The problem at this site is how to cover a mostly helical surface where greasy side chains are mixed with charged and polar ones. Burying hydrocarbon generally helps binding, but a polar group that loses its water needs another partner. The target is an SIS domain-containing protein from Megasphaera, possibly just one domain of it, and the binder is a helical minibinder of 67 residues. All structures and binding effects here are computed, not measured.

Target sequence: MDKLCSRNFDNASALVHEANRIFTYASGYVQNNVVQELKRLFFYDNVMLYDVPAREEFCNLIRTMTKDDLFIIVSFSGESPAVKELAQALKLRDIPFISITRLHDNTLASLSTVNFYVSPARFQIYDKEDDHVAFQSMMPYFILAEIWYVKYCMYLHHLKQGKESPE

Starting binder: STMDEADEAFDRLLEGEISFSELVDELSDIIERVESEDDRRFLISIRRMVRRLAAYDDLASGSSSSS

Modelled complex:
Amino acid sequence: MDKLCSRNFDNASALVHEANRIFTYASGYVQNNVVQELKRLFFYDNVMLYDVPAREEFCNLIRTMTKDDLFIIVSFSGESPAVKELAQALKLRDIPFISITRLHDNTLASLSTVNFYVSPARFQIYDKEDDHVAFQSMMPYFILAEIWYVKYCMYLHHLKQGKESPE
Amino acid sequence: STMDEADEAFDRLLEGEISFSELVDELSDIIERVESEDDRRFLISIRRMVRRLAAYDDLASGSSSSS
């Protein structure tokens, strides 16, 4: 468990650091907000993430992508038709991609170079005796984005110190 | 090294072994022991970011938590 968690953040950070171009795709409204938070955070280190808003655009883009490019895909189910099509096309062309999904078995995660699983927080915001209103907070996805950025900063700091250099 | 200790503390957070507030405390202890001024300033920045995460986590729980 520890090795897999640590390796995922290190692997994802290396992919971001080494990528020539980084593209993003989001399968819905909240997913897009997570992408925008990633864009905002990585921009502080001059890492540019380019939104690809629709299927037609990623189908055309993939024709020009290489193994030096990277996709970041946010899809909570990991099962929408457009997301599966994108993941399969990237896999076929051996283009690396990172996914952020709910914690469950899903097609996107299974094909991804690196996947982050996130569970939304659930809590009661209504009558305690008649708990008929439950709210799922999507804040954990934004917390993941910030944790990843912290780990990315630590990754860069280690590189600056030469701790990540091969011997 | 103190940076390795910080990495290990984050791994424990990710595994659910410690809370964000506990990570802040661990980072504070590491900051007191680190000899490099560059590392100290970096870890202080990291602790600031983790403190914001602790506040967000409290809000996501929907209740006032002590942390």
């Amino acid at each position: 468990m520890d090795k897999l968690c640590s390796r995922n953040f290190d692997n994802a950070s290396a992919l971001v650091h080494e990528a020539n171009r980084i593209f993003t795709y989001a399968s819905g409204y909240v997913q897009n907000n997570v992408v925008q938070e990633l864009k905002r955070l990585f921009f502080y280190d001059n890492v540019m993430l380019y939104d690809v808003p629709a299927r037609e655009e990623f189908c055309n883009l993939i024709r020009t992508m290489t193994k030096d490019d990277l996709f970041i895909i946010v899809s909570f189910s990991g099962e929408s038709p457009a997301v599966k099509e994108l993941a399969q096309a990237l896999k076929l062309r051996d283009i690396p991609f990172i996914s952020i999904t709910r914690l469950h078995d899903n097609t996107l995660a299974s094909l991804s170079t690196v996947n982050f699983y996130v569970s939304p927080a659930r809590f009661q915001i209504y009558d305690k005796e008649d708990d008929h209103v439950a709210f799922q907070s999507m804040m954990p996805y934004f917390i993941l984005a910030e944790i990843w950025y912290v780990k990315y900063c630590m990754y860069l700091h280690h590189l600056k110190q030469g701790k990540e250099s091969p011997e | 090294s103190t940076m390795d200790e910080a990495d290990e503390a984050f791994d424990r957070l990710l595994e659910g072994e410690i809370s964000f507030s506990e990570l802040v405390d661990e980072l504070s202890d590491i900051i007191e022991r680190v000899e490099s001024e560059d590392d100290r300033r970096f870890l202080i920045s990291i602790r600031r970011m983790v403190r914001r995460l602790a506040a967000y986590d409290d809000l996501a729980s929907g209740s006032s938590s002590s942390s």

## Trial 1: position 42

Once leucine is introduced in place of the binder's Phe42, the design is predicted to become a weaker binder. In helix 3, the phenyl ring lies against the target's Cys153, Met154 and His157. The variant cannot be placed reliably, but leucine plausibly lacks the broad, flat face that suits sulfur atoms and a histidine ring. The starting design stays.

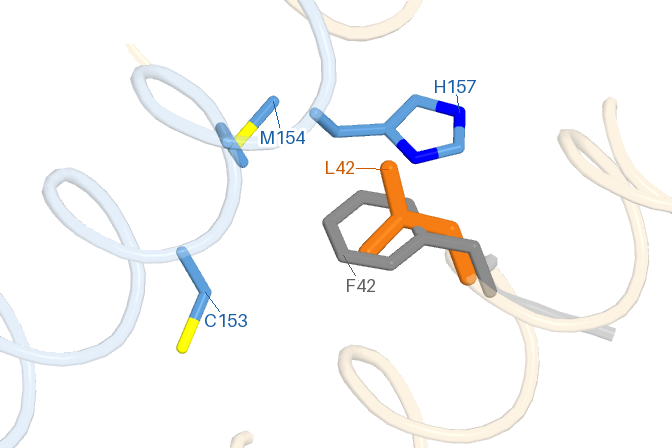
Leucine in place of Phe42, overlaid on the earlier pose by Cys153, Met154 and His157, with the old side chain gray, the new one orange and target residues blue. In every panel, a dashed line is a polar contact in that particular model; the text follows the consensus of the predictions, so the two can differ.

## Trial 2: positions 3 and 17

The predicted effect of tryptophan in place of Met3 and arginine in place of Glu17 is about neutral. Met3, in helix 1, rests on the target's His157, while Glu17 sits in a loop with no lasting partner. The variant's pose is uncertain, so this is weak evidence that tryptophan fits, and neither replacement is kept.

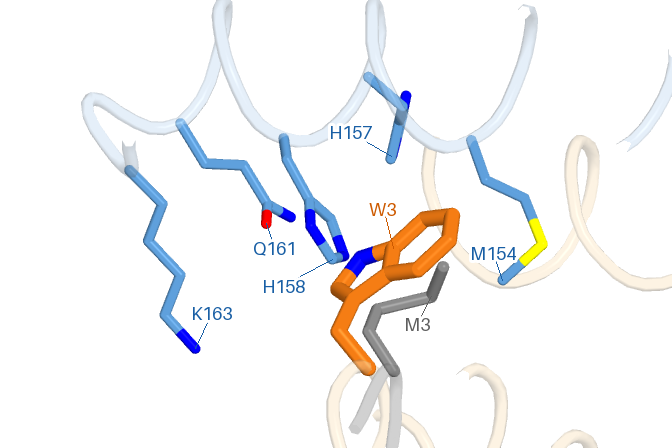
Tryptophan in place of Met3, near the target's Met154, His157, His158 and Gln161.

## Trial 3: positions 32 and 60

With alanine in place of Glu32 and leucine in place of Ala60, the predicted consequence is strengthened binding. Position 32, in helix 2, stays clear of the target. Ala60, late in helix 3, only grazes the target's Phe123, whereas leucine packs against Met139. The binder's Asp7 also settles against the target's His158. Extra hydrophobic burial is a reasonable explanation, though the replacements are not separated. Both enter the best design so far.

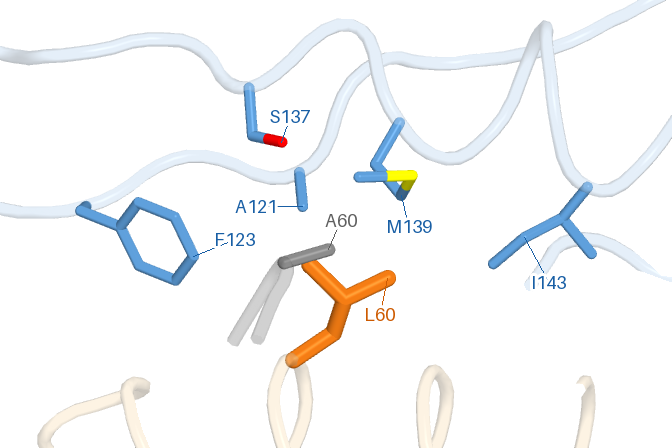
Leucine in place of Ala60, with the target's Phe123, Met139 and Ile143.

## Trial 4: positions 8 and 14

Once arginine in place of Glu8 and phenylalanine in place of Leu14 are introduced into helix 1, the modelled binder becomes tighter. Position 8 has no steady partner either way. Leu14 touches the target's Leu4, Ser6, Phe9 and Lys151, with a backbone hydrogen bond to Leu4. Phenylalanine gives up Leu4, keeps the rest and reaches Ile147, while the binder's Asp11 loses its salt bridge to Lys151. The ring may fill this hydrophobic patch better, but the charge reversal could also contribute. Both are carried forward.

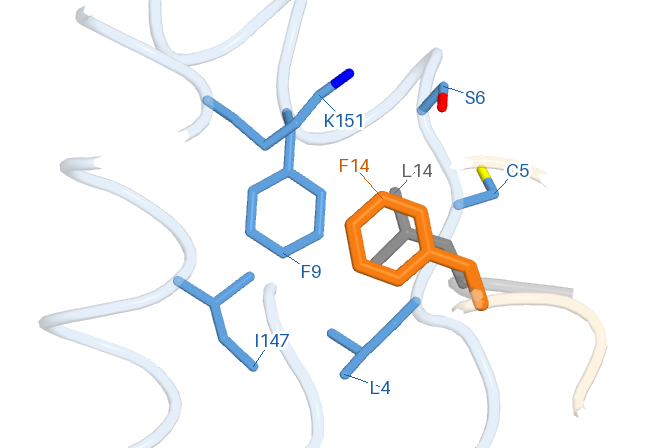
Phenylalanine in place of Leu14, among the target's Ser6, Phe9, Ile147 and Lys151.

## Trial 5: positions 14 and 52

The computed effect of methionine in place of Phe14 and lysine in place of Arg52 is strongly detrimental. Phe14 covers the patch around the target's Phe9 and Ile147, and Arg52, in helix 3, forms a salt bridge with the target's Glu146. No dependable pose emerges. Methionine trades a rigid ring for a flexible chain, and lysine keeps the charge with less reach, so either could be responsible. The pair is dropped.

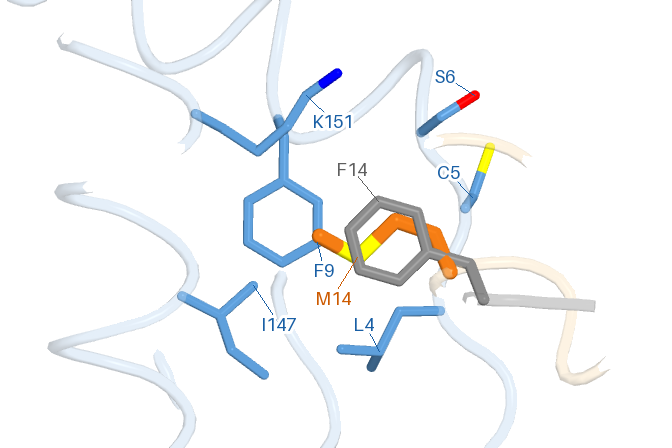
Methionine in place of Phe14, beside the target's Ser6, Phe9, Ile147 and Lys151.

## Trial 6: positions 3 and 42

With asparagine in place of Met3 and threonine in place of Phe42, the expected consequence is greatly weakened binding. Both original side chains lean on the target's His157, with Met3 now also touching Gln161. The new pose is unresolved, but shorter, polar residues would probably leave this end of the site poorly covered. Neither is retained.

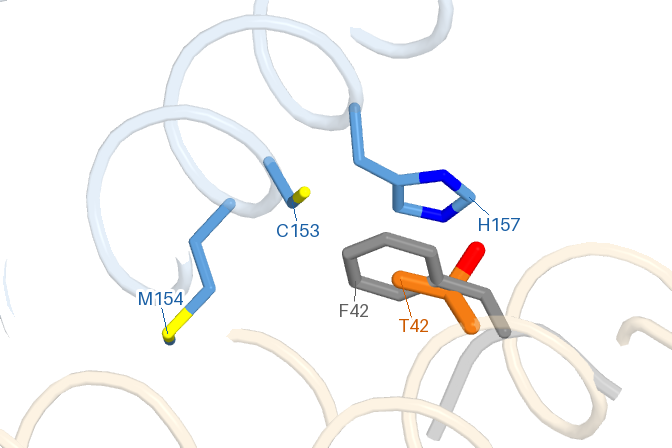
Threonine in place of Phe42, laid onto the earlier pose with the target's Cys153, Met154 and His157.

## Trial 7: positions 42 and 53

Once tyrosine in place of Phe42 and isoleucine in place of Leu53 are introduced, the design is predicted to bind far more weakly. Leu53, in helix 3, packs against the target's Ile143, Glu146 and Ile147, and Phe42 covers the Met154 patch. The variant has no trustworthy placement. Tyrosine adds a hydroxyl that may find no partner, and isoleucine branches next to the backbone, which suits a helix less well. The blame cannot be divided, and both are discarded.

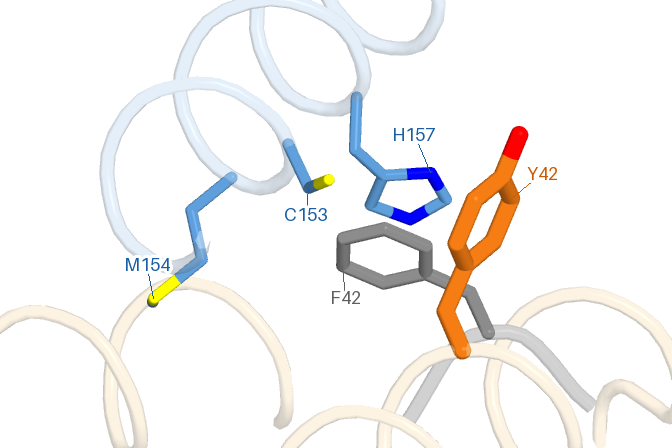
Tyrosine in place of Phe42, next to the target's Cys153, Met154 and His157.

## Trial 8: positions 39 and 57

The predicted effect of methionine in place of Asp39 and serine in place of Asp57, both in helix 3, is very unfavorable. Asp39 hydrogen-bonds to the target's His157 and Gln161, whereas methionine merely rests on His157. Position 57 has no steady contact before or after.

Elsewhere, the binder's Met3 gains packing on Met154 and its Asp11 bonds to the backbone of Ser6, while its Met49 leaves Tyr149. Those gains apparently do not offset the losses, of which the hydrogen bonds seem the likeliest to matter. Both aspartates stay.

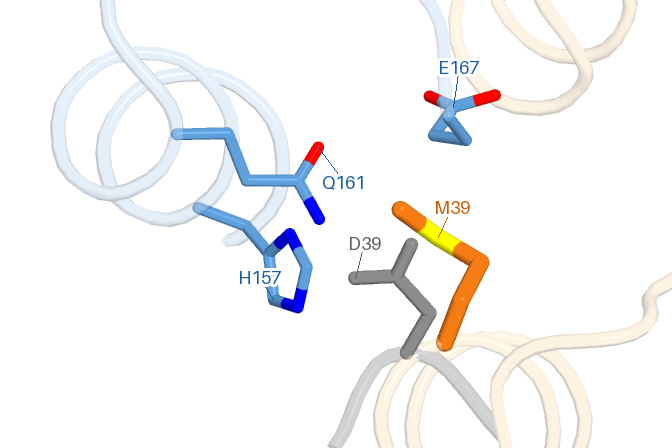
Methionine in place of Asp39, facing the target's His157 and Gln161.

## Trial 9: position 67

With asparagine in place of Ser67, the predicted consequence is preserved binding. This is the last residue of the binder's tail, and neither polar side chain engages the target steadily, so little change makes sense. Serine remains.

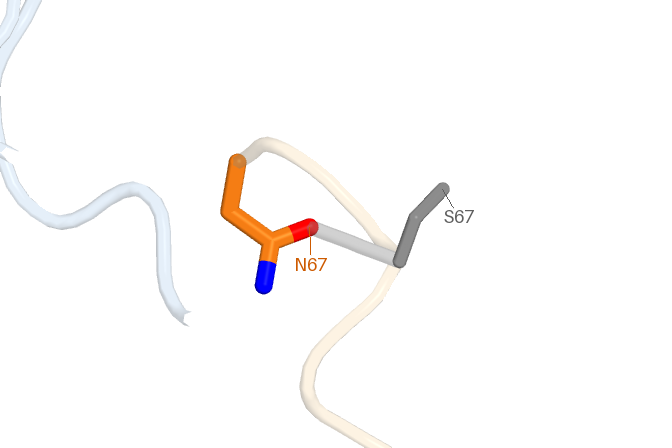
Asparagine in place of Ser67, with the old binder overlaid on the new pose and no target residue near enough to draw.

## Trial 10: position 60

Once valine is introduced in place of Leu60, the modelled binder is neither appreciably tighter nor weaker. In the best design so far, leucine now rests on the target's Phe123, and valine does the same. This edge of the site seems to accept either aliphatic shape. Leucine is retained.

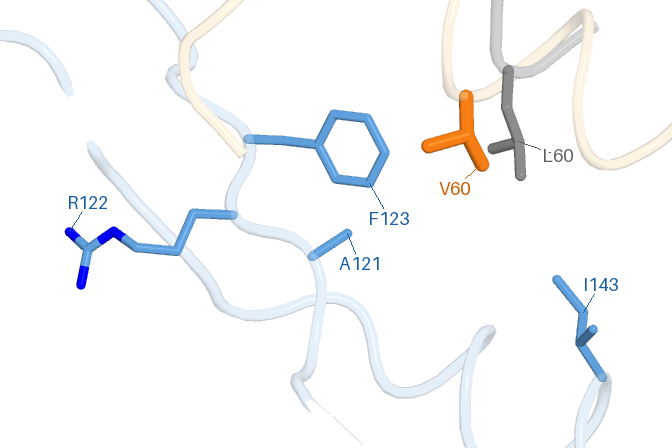
Valine in place of Leu60, near the target's Phe123 and Ile143.

## Trial 11: positions 3 and 52

The computed effect of histidine in place of Met3 and leucine in place of Arg52 is severely detrimental. Met3 packs on the target's His157 and Gln161, and Arg52 pairs with Glu146. Although the variant's position is unclear, histidine is more polar than methionine and leucine cannot form a salt bridge. Either change could account for the loss, and neither goes forward.

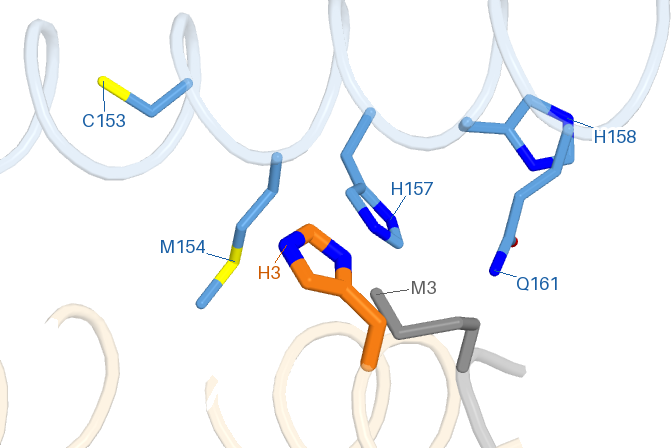
Histidine in place of Met3, with the target's Met154, His157, His158 and Gln161.

## Trial 12: positions 42 and 52

With valine in place of Phe42 and glutamine in place of Arg52, binding is expected to weaken sharply. The modelling again settles on no clear pose. Valine is probably too small to span the target's Cys153, Met154 and His157, and glutamine offers Glu146 no countercharge. The result fits the earlier losses at position 42 without isolating either replacement. Both are set aside.

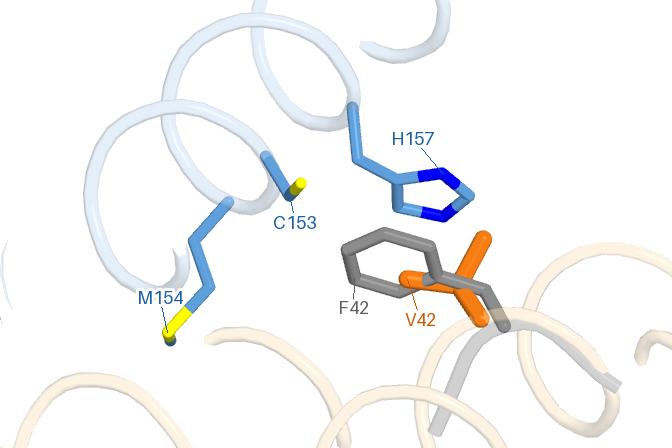
Valine in place of Phe42, superimposed on the earlier pose by the target's Cys153, Met154 and His157.

## Trial 13: position 49

Once arginine is introduced in place of Met49, the design is predicted to become a much tighter binder. Methionine, midway along helix 3, packs against the target's Tyr149 and Val150. Arginine keeps that packing and adds a salt bridge to Glu146. It likely suits this spot because its hydrocarbon stem covers the greasy surface while its charged tip meets the acid. This single replacement joins the best design so far.

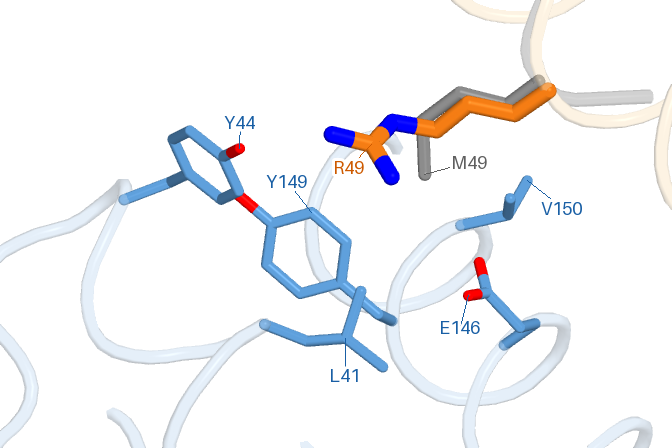
Arginine in place of Met49, with the target's Glu146, Tyr149 and Val150.

## Trial 14: positions 14 and 53

The predicted effect of glycine in place of Phe14 and glutamine in place of Leu53 is heavily detrimental. Both original residues touch the target's Ile147, from different binder helices. No firm pose is found, but glycine removes the ring and tends to loosen a helix, while glutamine would bring an amide against hydrocarbon. The pair is rejected.

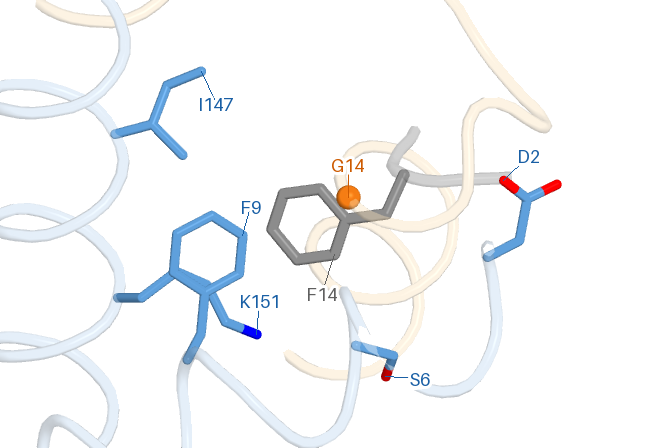
Glycine in place of Phe14, by the target's Ser6, Phe9, Ile147 and Lys151.

## Trial 15: position 7

With valine in place of Asp7, the computed consequence is much weaker binding. Asp7, in helix 1, both packs against and hydrogen-bonds to the target's His158. Valine's side chain cannot accept that bond and is also a mediocre helix former. The variant's pose is in doubt, so these causes are inferred, but the loss belongs to this replacement alone. Aspartate stays.

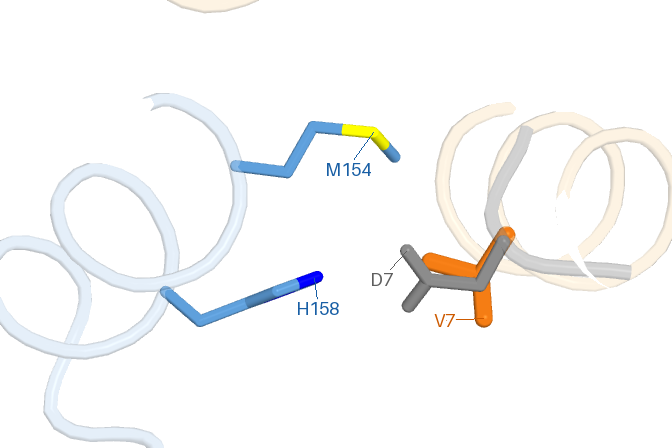
Valine in place of Asp7, overlaid on the earlier pose near the target's Met154 and His158.

## Trial 16: position 52

Once lysine alone is introduced in place of Arg52, predicted binding is about unchanged. The salt bridge to the target's Glu146 disappears, and lysine finds no steady substitute. That bridge seems dispensable here, perhaps because the binder's Arg49 also serves Glu146. This casts suspicion on methionine at position 14 in trial 5, although that design lacks Arg49. Arg52 is kept.

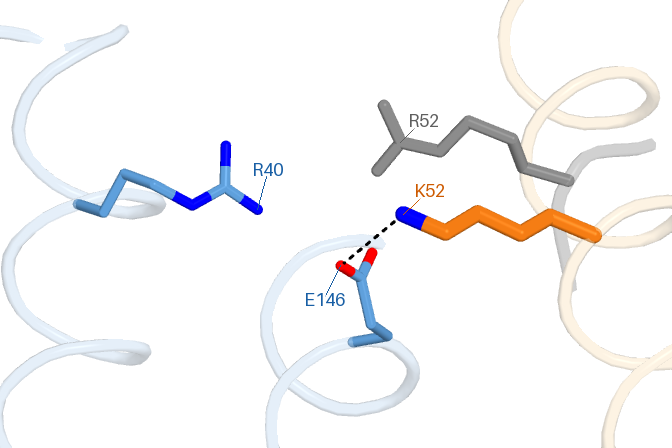
Lysine in place of Arg52, with the target's Arg40 and Glu146.

## Trial 17: positions 13 and 39

The expected effect of methionine in place of Leu13 and threonine in place of Asp39 is strongly unfavorable. Leu13, in helix 1, just brushes the target's Ile147, while Asp39 bonds to His157 and Gln161. The variant cannot be positioned with confidence. Threonine is polar but uncharged and may fail to reproduce those bonds, echoing trial 8, though methionine could also disturb the binder's own packing. Neither is adopted.

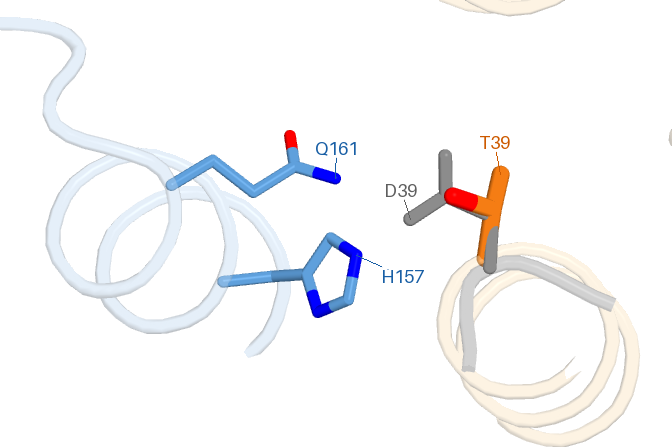
Threonine in place of Asp39, laid onto the earlier pose facing the target's His157 and Gln161.

## Trial 18: positions 1 and 11

With glutamate in place of Ser1 and histidine in place of Asp11, the predicted consequence is greatly weakened binding. The terminal serine skims the target's Lys163, and glutamate forms no lasting contact despite its complementary charge. Asp11, in helix 1, hydrogen-bonds to the target's Ser6, which histidine only brushes. The lost bond may contribute, but these modest changes do not fully explain so large a drop. Both are left out.

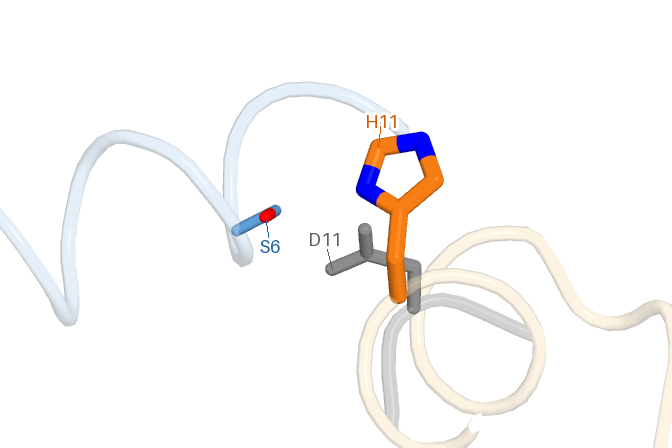
Histidine in place of Asp11, beside the target's Ser6.

## What this target wants

The best design overall comes from trial 13, with Arg8, Phe14, Ala32, Arg49 and Leu60 as its replacements. It is predicted to bind far better than the start, with a confidently modelled interface.

Final binder: STMDEADRAFDRLFEGEISFSELVDELSDIIARVESEDDRRFLISIRRRVRRLAAYDDLLSGSSSSS

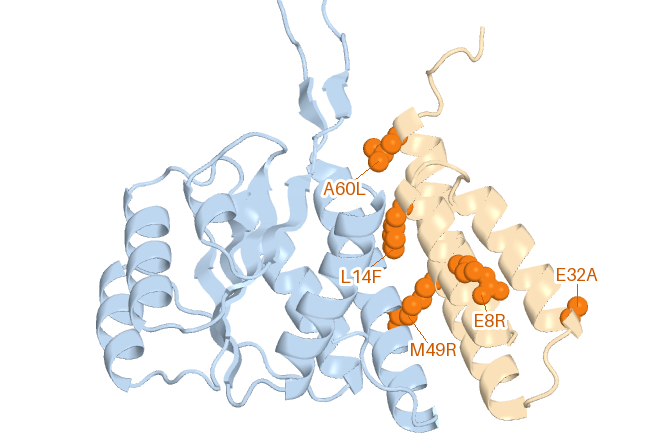
The final complex, with the target pale blue, the binder pale orange and the side chains that differ from the start as orange spheres.

The predictions favor a hydrophobic center built from binder helices 1 and 3. Phenylalanine suits position 42, against the target's Cys153, Met154 and His157, and apparently position 14, against Phe9 and Ile147. The binder's Phe10, Phe20, Ile46 and Tyr56, all unvaried, join Leu53 in covering the stripe from the target's Ile143 to Met154. Position 60 accepts leucine or valine.

Around that center, the predictions favor matched polar groups. The clearest gain is arginine at position 49, packing on the target's Tyr149 and Val150 while pairing with Glu146. With it present, position 52 tolerates lysine. Aspartate is preferred at position 7 for the target's His158 and, on evidence from paired replacements only, at 39 for His157 and Gln161 and at 11 for Ser6.

What the predictions suggest avoiding is shrinking the aromatic side chains, putting polar groups into the greasy center, or exchanging the hydrogen-bonding aspartates for hydrocarbon. The tip of the tail appears to offer little leverage.